Scientist: The target is an antitoxin Xre-like helix-turn-helix domain-containing protein from Rhizobium: MDPIPSIVLKIAREFLGLSQDQIAILLGIARSTVQRIERGDDVAEPYVSVVRRFYEDQGIQFLTPADGEGWGLRNTNLVSGRTALNTLANIPRSKRAKPLPTDQS

The starting nanobody, numbered sequentially along its chain, is: QVQLVESGGGLVQAGGSLRLSCTASGRTSDIISMAWFRQAPGKEREFLATVNFIGDGTYYMDSVKGRFTISRDKGKNTVYLQMDSLKPEDTAVYYCTAFRLGRRSTMYWGQGTQVTVSS

Backbone model:
């Protein structure tokens, strides 16, 4: 597998409009593991591979460096919704509940 | 193409324990995770726990971490939710889900099982 820079994986998630919690929930991996992947920390290859494959399945095309250009990506989705994202409608964008109605720590 | 069957729900006293199970059947070869959600009356469906089939990683909602444990039976597409120290606020319909990765990634939902925790 080509080593994709961690920032490109982060941009792919954001381009799809997905939160780190949604990725964690869907793929069954800890949110901290998603964070470590996007930070460039050492993470077990099966998790990185699953994340990359999920983004590709959702329409992200990764572009390897060529002709003096660096890494890129293209979101091949039109503006219309996709089935997987529609299925995520009932998954909260943040797993962490706000402290009600009290603490701002 | 994937059917999920939950079992193990019922009535339990506060402080008690309950174990839910869910078995996936049908086109299961590309299931990469299974998860539990719940929905209490008048509330939105909420995530509880998920397990990854690739490396057996787990992820929990903070409010159930330490009380609920998700696990799976390797060799079967069966997932369990062990629920300990149950509280009346855990009363809900509990749903099993499976996420199948592929060209048309799909999340499948079971019909749910009722858990009622009496005080």
């Amino acid at each position: 597998m080509d080593p994709i820079p961690s920032i490109v994986l982060k941009i792919a998630r954001e381009f799809l409009g997905l939160s780190q919690d949604q990725i964690a929930i869907l793929l069954g991996i800890a949110r901290s593991t998603v964070q470590r992947i996007e930070r460039g920390d050492d993470v077990a290859e099966p998790y990185v591979s699953v994340v990359r494959r999920f983004y590709e399945d959702q329409g992200i095309q990764f572009l390897t460096p060529a002709d003096g250009e660096g890494w890129g990506l293209r979101n091949t989705n039109l503006v219309s919704g996709r089935t997987a994202l529609n299925t995520l409608a009932n998954i909260p964008r943040s797993k962490r509940a706000k402290p009600l109605p009290t603490d701002q720590s | 193409q994937v059917q999920l069957v939950e079992s193990g729900g019922g009535l339990v006293q506060a402080g008690g324990s309950l174990r839910l199970s869910c078995t996936a059947s049908g086109r299961t070869s590309d299931i990469i995770s299974m998860a539990w959600f719940r929905q209490a009356p008048g509330k939105e469906r909420e995530f509880l726990a998920t397990v990854n089939f690739i490396g057996d990683g787990t992820y929990y909602m903070d409010s159930v971490k330490g009380r609920f444990t998700i696990s799976r039976d390797k060799g079967k597409n069966t997932v369990y939710l062990q629920m300990d120290s149950l509280k009346p606020e855990d009363t809900a319909v509990y749903y099993c889900t499976a996420f199948r990765l592929g060209r048309r990634s799909t999340m499948y939902w079971g019909q749910g099982t009722q858990v009622t925790v009496s005080s």

Colleague: Every gain, loss or lack of change here is computed, not measured.

Scientist: In the binder's CDR2, G55 and G57 both hydrogen-bond through their backbones to target Y47. What do G55E and G57M do?

Colleague: The variant ranks about the same, so the starting design remains the reference. E55 hydrogen-bonds to Y47 and M57 lies against it, apparently trading one set of contacts for an equivalent one.

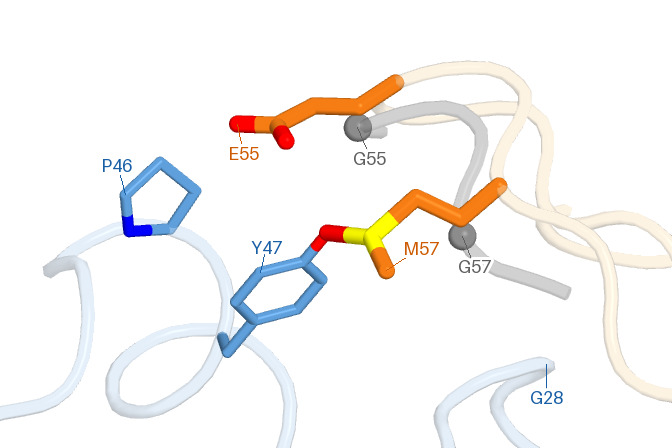
G55E and G57M near target Y47, with old side chains gray, new ones orange and target residues blue. Here and below, any dashes link polar atoms that lie close in one sampled model; the text counts only contacts that most of the models share.

Scientist: What about N52F, D56G and F99I? Binder N52 hydrogen-bonds to the backbone of target L27 and G28, D56 grazes Y47, and F99 in CDR3 rests on L26, L27 and F54.

Colleague: That variant is far less likely to bind, by the model, and has no reliable pose. Phenylalanine cannot make asparagine's side-chain hydrogen bond, though the other substitutions may contribute.

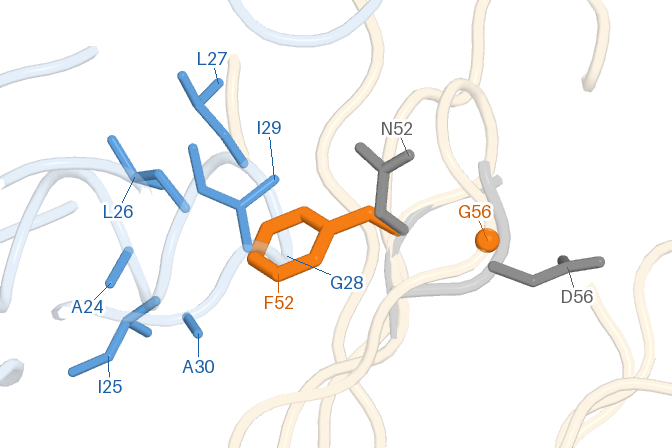
N52F and D56G, overlaid on the reference pose, near target L27 and G28.

Scientist: And S33N, Y59A and F99L? Binder S33, in CDR1, hydrogen-bonds to target L26's backbone. Y59 in CDR2 bonds to target D21 and covers a patch including A24, I25 and I29, while F99 touches L26, L27 and F54.

Colleague: It ranks lower, with its placement uncertain. Alanine may leave too much of that patch uncovered, or asparagine may fit poorly at 33.

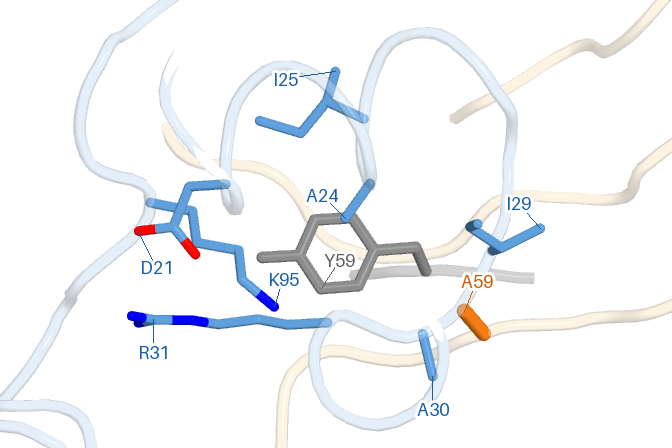
Y59A near target D21, A24, I25 and I29.

Scientist: Suppose S33N is paired with N52Q, altering two binder residues that hydrogen-bond to the target's L26–G28 backbone.

Colleague: The pair is expected to reduce affinity, and no clear pose emerges. Both remain polar but grow longer, which suggests these bonds depend on precise reach.

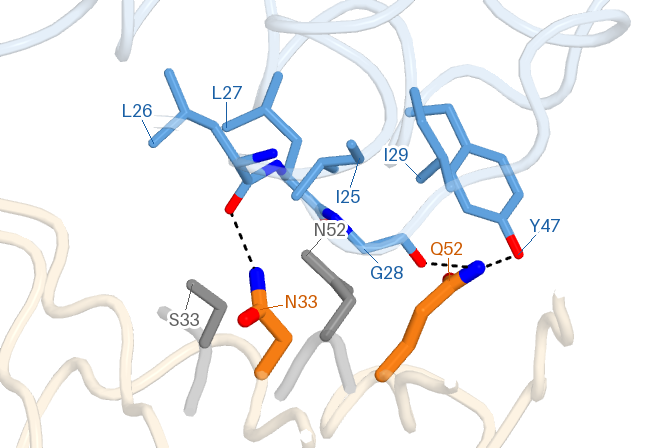
S33N and N52Q near target L26, L27 and G28.

Scientist: In CDR3, R103 only brushes target D57, and R104 has no lasting contact. How do R103K and R104Y fare?

Colleague: This variant is predicted to bind more tightly and becomes the reference. K103 has no stable partner, but Y104 rests on target T83. Binder S105 gains hydrogen bonds to target Q58 and T87, and S33 now touches L27. The tyrosine may help settle the loop, although neither substitution is tested alone.

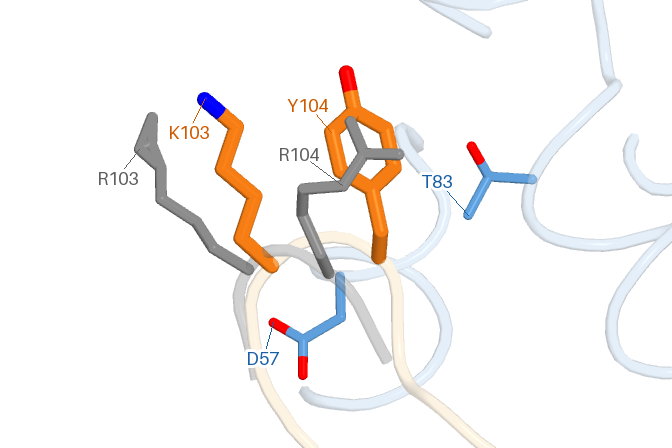
R103K and R104Y near target D57 and T83.

Scientist: Take T50K, G102K and Y104R. Binder T50, in CDR2, hydrogen-bonds to target I25's backbone and touches G28. G102's backbone bonds to target D57, and Y104 lies on T83.

Colleague: The ranking drops sharply, and the model cannot place the binder with confidence. A long, charged lysine probably fits badly in threonine's close-fitting site, and the tyrosine contact is given up too.

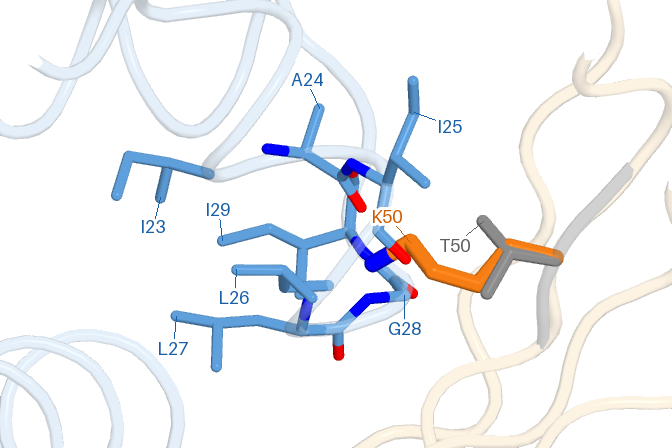
T50K, overlaid on the reference pose, near target I25 and G28.

Scientist: What does S33F do alone? The binder's serine bonds to target L26's backbone and touches L27.

Colleague: Predicted binding is much weaker, with no convincing pose. Although the neighbors are leucines, a large hydrophobic ring likely crowds the site, and it cannot replace the hydroxyl's bond.

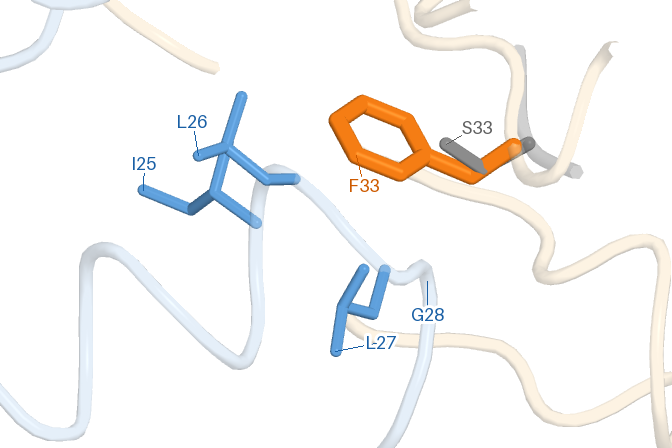
S33F, overlaid on the reference pose, near target L26 and L27.

Scientist: How about T50I with Y59K? Binder T50 bonds to target I25's backbone, while Y59 bonds to D21 and contacts A24, I25, A30 and R31.

Colleague: They are expected to reduce affinity greatly, leaving the pose unresolved. Isoleucine keeps threonine's branching but lacks its hydroxyl, and lysine brings positive charge near target R31. Either could be responsible.

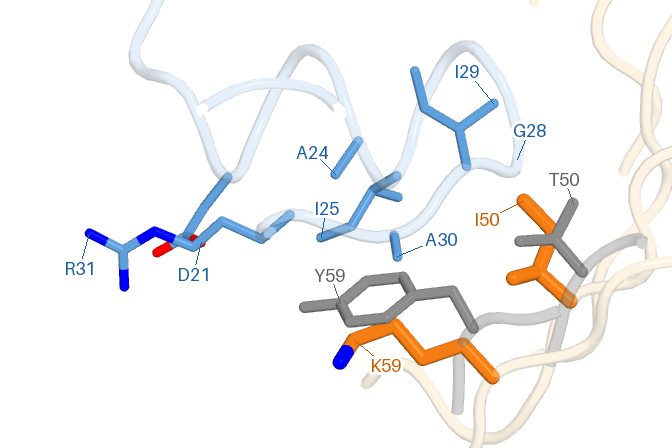
T50I and Y59K near target D21, I25, G28 and R31.

Scientist: Consider D30Y, V51P and L101D. Binder D30 in CDR1 forms a salt bridge with target R53, V51 in CDR2 skims G28, and L101 in CDR3 sits against R53 and F54.

Colleague: The variant ranks far lower and lacks a dependable pose. It removes the salt bridge's acid, puts a charge beside a hydrophobic ring, and adds a proline that may distort the strand between binder T50 and N52.

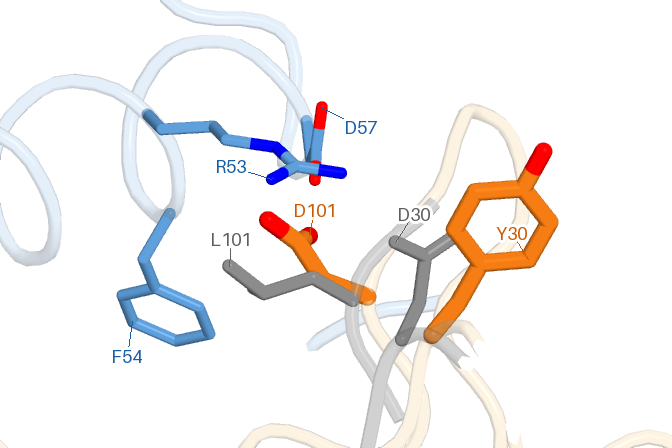
D30Y and L101D, overlaid on the reference pose, near target R53, F54 and D57.

Scientist: And L101F alone, replacing the binder leucine that touches target R53 and F54?

Colleague: By the model it is more likely to bind, so it is the new reference. F101 keeps both contacts and reaches target V50, while binder N52 and G57 gain contacts with Y47. The broader ring probably covers this helix face better.

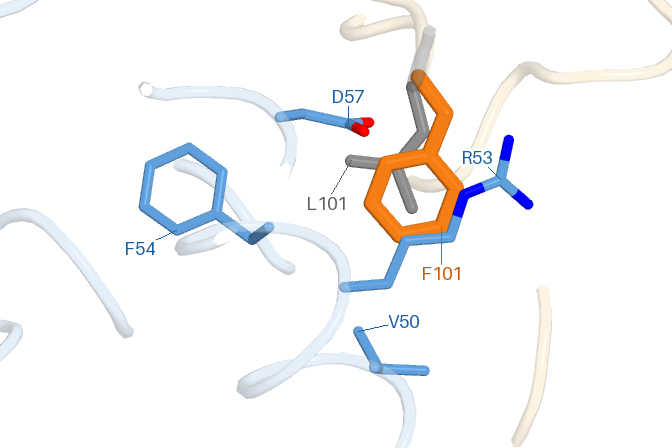
L101F near target V50, R53 and F54.

Scientist: What of I54V, G57S and K103R? Binder I54 in CDR2 touches target V50, G57's backbone bonds to Y47, and K103 grazes D57.

Colleague: Much weaker binding is predicted. V54 still touches V50, R103 still only grazes D57, and S57 lies against Y47 and bonds to G28's backbone. However, binder positions 57 and 102 lose their backbone bonds, and N52 leaves Y47. Small shifts in both loops may explain the drop.

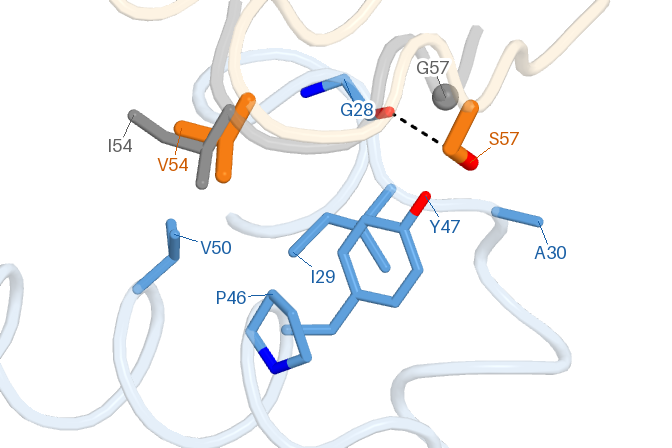
I54V and G57S near target G28, Y47 and V50.

Scientist: Now put I54V with Y59V and F99L. Binder I54 contacts target V50, Y59 bonds to D21 and covers the A24 patch, and F99 meets L26, L27 and F54.

Colleague: This combination is expected to enhance affinity and takes over as the reference. V54 keeps V50, V59 touches target A24, G28, I29 and K95, and L99 retains only L26. Binder Y104 gains a backbone bond to target D57 and contact with Q58, and framework D62 reaches R96. N52 loses its G28 bond, and F101 leaves F54. Smaller hydrophobic side chains may let the binder reseat itself, but no single substitution can take the credit.

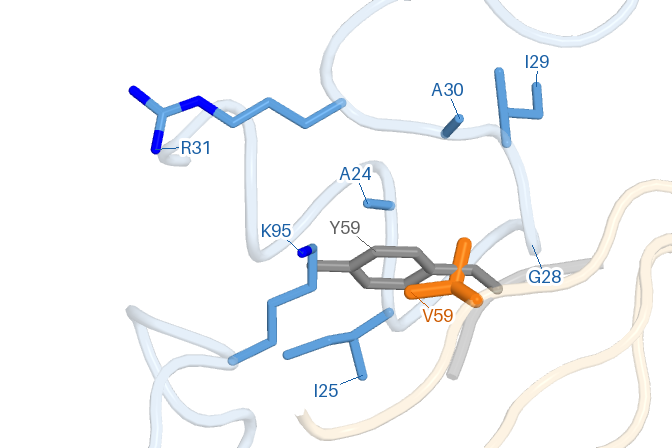
Y59V near target A24, G28, I29 and K95.

Scientist: What happens with G55F, V59Q and G102N? The binder's glycines make backbone bonds to target Y47 and D57, respectively, and V59 rests on A24, G28, I29 and K95.

Colleague: It ranks much lower. F55 spreads over target I29, P46, Y47 and V50, Q59 touches G28 through A30, and N102 keeps the D57 bond. But both backbone bonds to Y47 disappear, as do binder D62's salt bridge with K95 and contact with R96. The added packing seems a poor exchange for them.

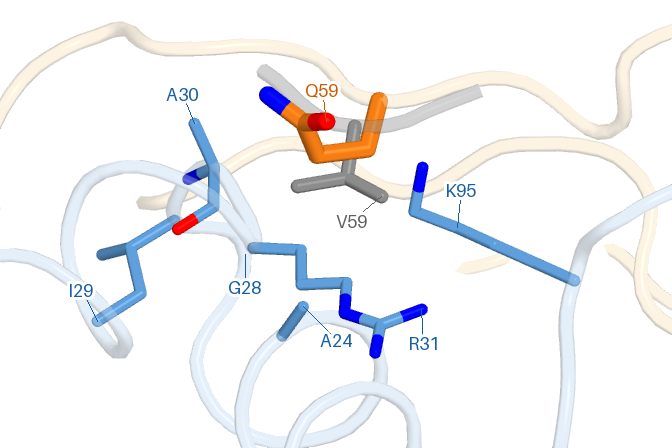
V59Q near target G28, I29, A30 and K95.

Scientist: In CDR3, F101 lies on target V50 and R53, G102 and Y104 make backbone bonds to D57, and Y104 also touches Q58 and A84. What about F101L, G102D and Y104E?

Colleague: The model makes this variant less likely to bind. L101 bonds to R53 and touches F54, and D102 keeps its backbone bond, but E104 hardly reaches Q58 and A84. Binder D30 regains its salt bridge with R53. Losing two rings and placing acids near target D57 plausibly outweighs that.

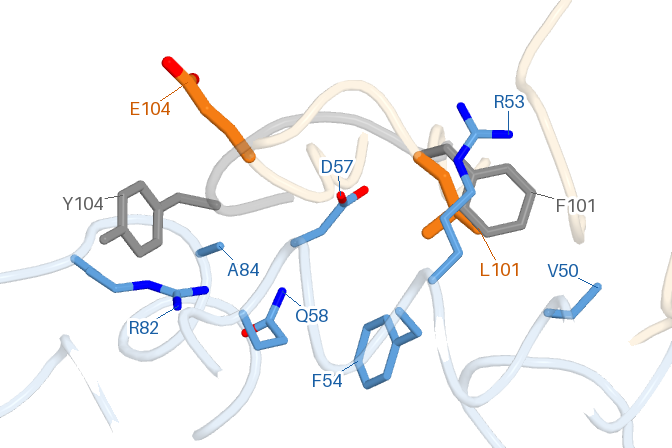
F101L and Y104E near target R53, D57, Q58 and A84.

Scientist: And S33H, N52H and G57S? Binder S33 and N52 bond to the backbone of target L26 and L27, and G57 bonds to Y47.

Colleague: A large loss of affinity is predicted, without a trustworthy pose. Histidine can hydrogen-bond, but its ring may be too bulky this close to the target's backbone.

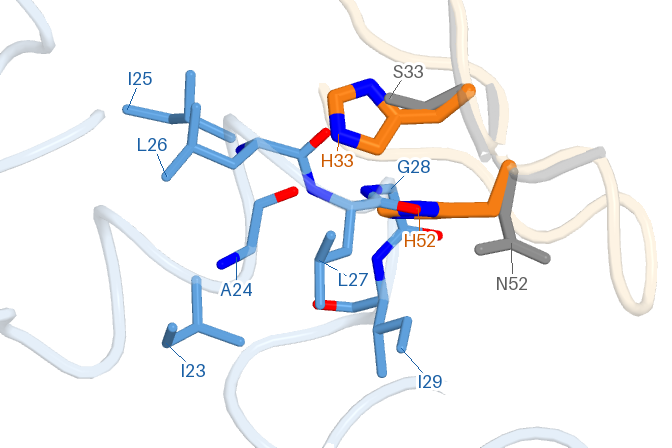
S33H and N52H, overlaid on the reference pose, near target L26, L27 and G28.

Scientist: What about just N52V, where the binder's asparagine bonds to target L27's backbone and touches G28?

Colleague: It falls far below the reference and finds no well-defined pose. Valine is similar in size but nonpolar and branched, so the asparagine's amide and shape probably both matter.

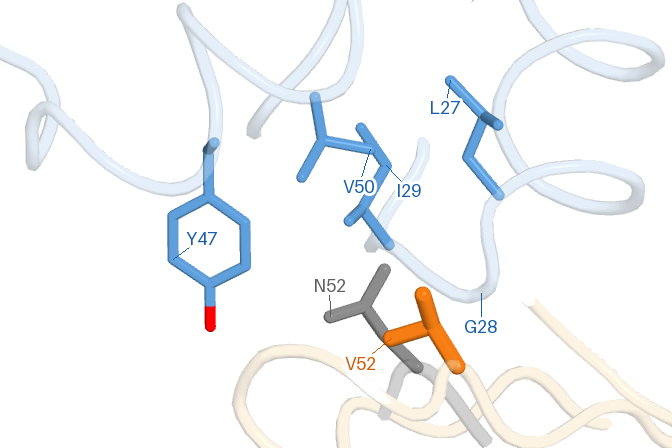
N52V near target L27, G28 and I29.

Scientist: Take G55S, D56I and Y104I. Binder G55 bonds to target Y47, D56 brushes it, and Y104 engages D57, Q58 and A84.

Colleague: The variant is predicted to bind far more weakly. S55 merely touches Y47, I56 has no consistent contact, and I104 keeps only A84. Binder G57's bond to Y47 and I32's contact with L27 also go. S105 picks up target F54 and D57, apparently too little to offset losses across the loops.

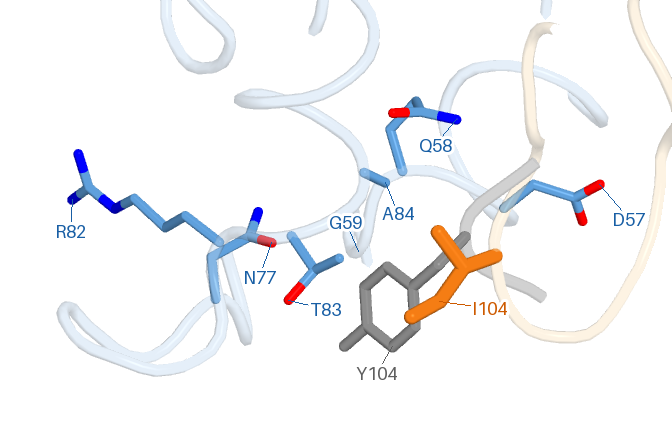
Y104I near target D57, Q58 and A84.

Scientist: How do N52T, L99K and Y104N compare? Binder N52 bonds to target L27, L99 rests on L26, and Y104 contacts D57, Q58 and A84.

Colleague: Binding is much less likely, by the model, and the pose is in doubt. Threonine may be too short for the L27 bond, lysine puts charge against a leucine, and asparagine offers less surface than tyrosine. Their effects cannot be separated.

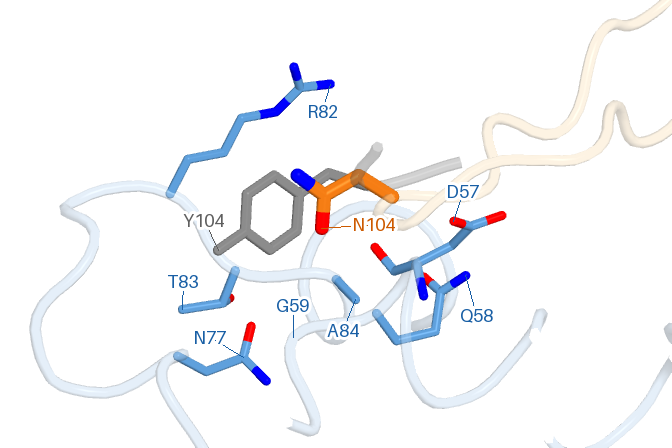
Y104N, overlaid on the reference pose, near target D57, Q58 and A84.

Scientist: In CDR3, M107 lies against target I91. What does M107L do?

Colleague: The ranking is essentially unchanged, so the reference keeps its methionine. L107 touches I91 and also L26, suggesting that either hydrophobic side chain serves.

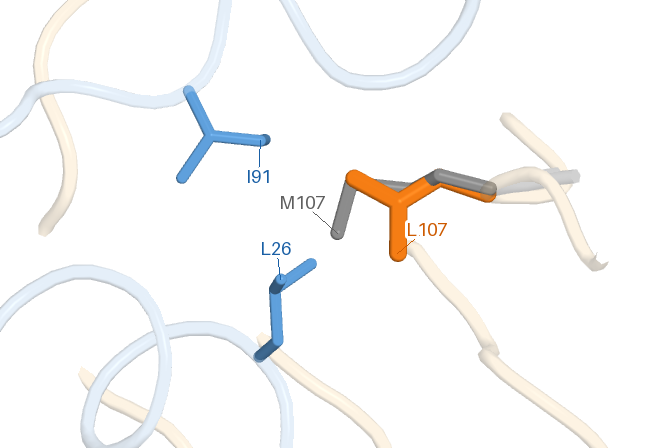
M107L near target L26 and I91.

Scientist: Which design ranks highest overall?

Colleague: The one carrying I54V, Y59V, F99L, L101F, R103K and R104Y. It ranks far above the start, though its predicted interface is only moderately confident. Its sequence is: QVQLVESGGGLVQAGGSLRLSCTASGRTSDIISMAWFRQAPGKEREFLATVNFVGDGTVYMDSVKGRFTISRDKGKNTVYLQMDSLKPEDTAVYYCTALRFGKYSTMYWGQGTQVTVSS

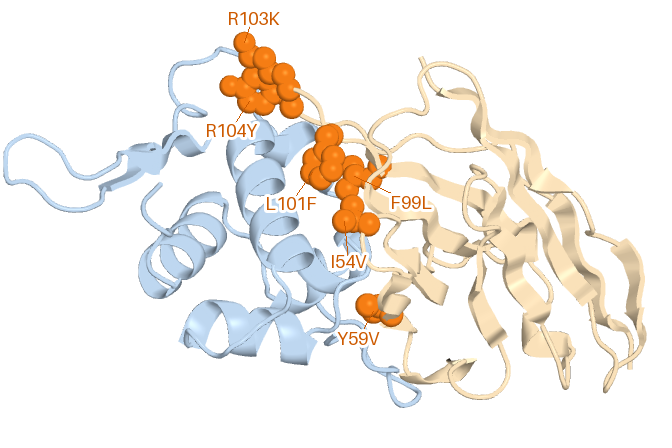
The final complex, with the target pale blue, the binder pale orange and side chains that differ from the start as orange spheres.

Scientist: So what does this target want from a binder?

Colleague: The predictions favor small polar side chains against the backbone of target I25 through L27, supplied by binder S33, T50 and N52. Every variant altering one of them ranks lower, with single-substitution evidence at 33 and 52.

Around that core they favor hydrophobic contacts: phenylalanine at binder 101 against target V50 and R53, and methionine or leucine at 107 against I91. V54, V59 and L99 are supported as a group, and Y104, beside target Q58 and A84, together with K103.

They also favor keeping the backbone bonds from binder G55 and G57 to target Y47 and from G102 to D57, although E55 with M57 is tolerated, and preserving D62's salt bridge with K95. The things to avoid are bulk or lost hydrogen bonds in the polar core and, less certainly, charges on the hydrophobic patches or acids near target D57.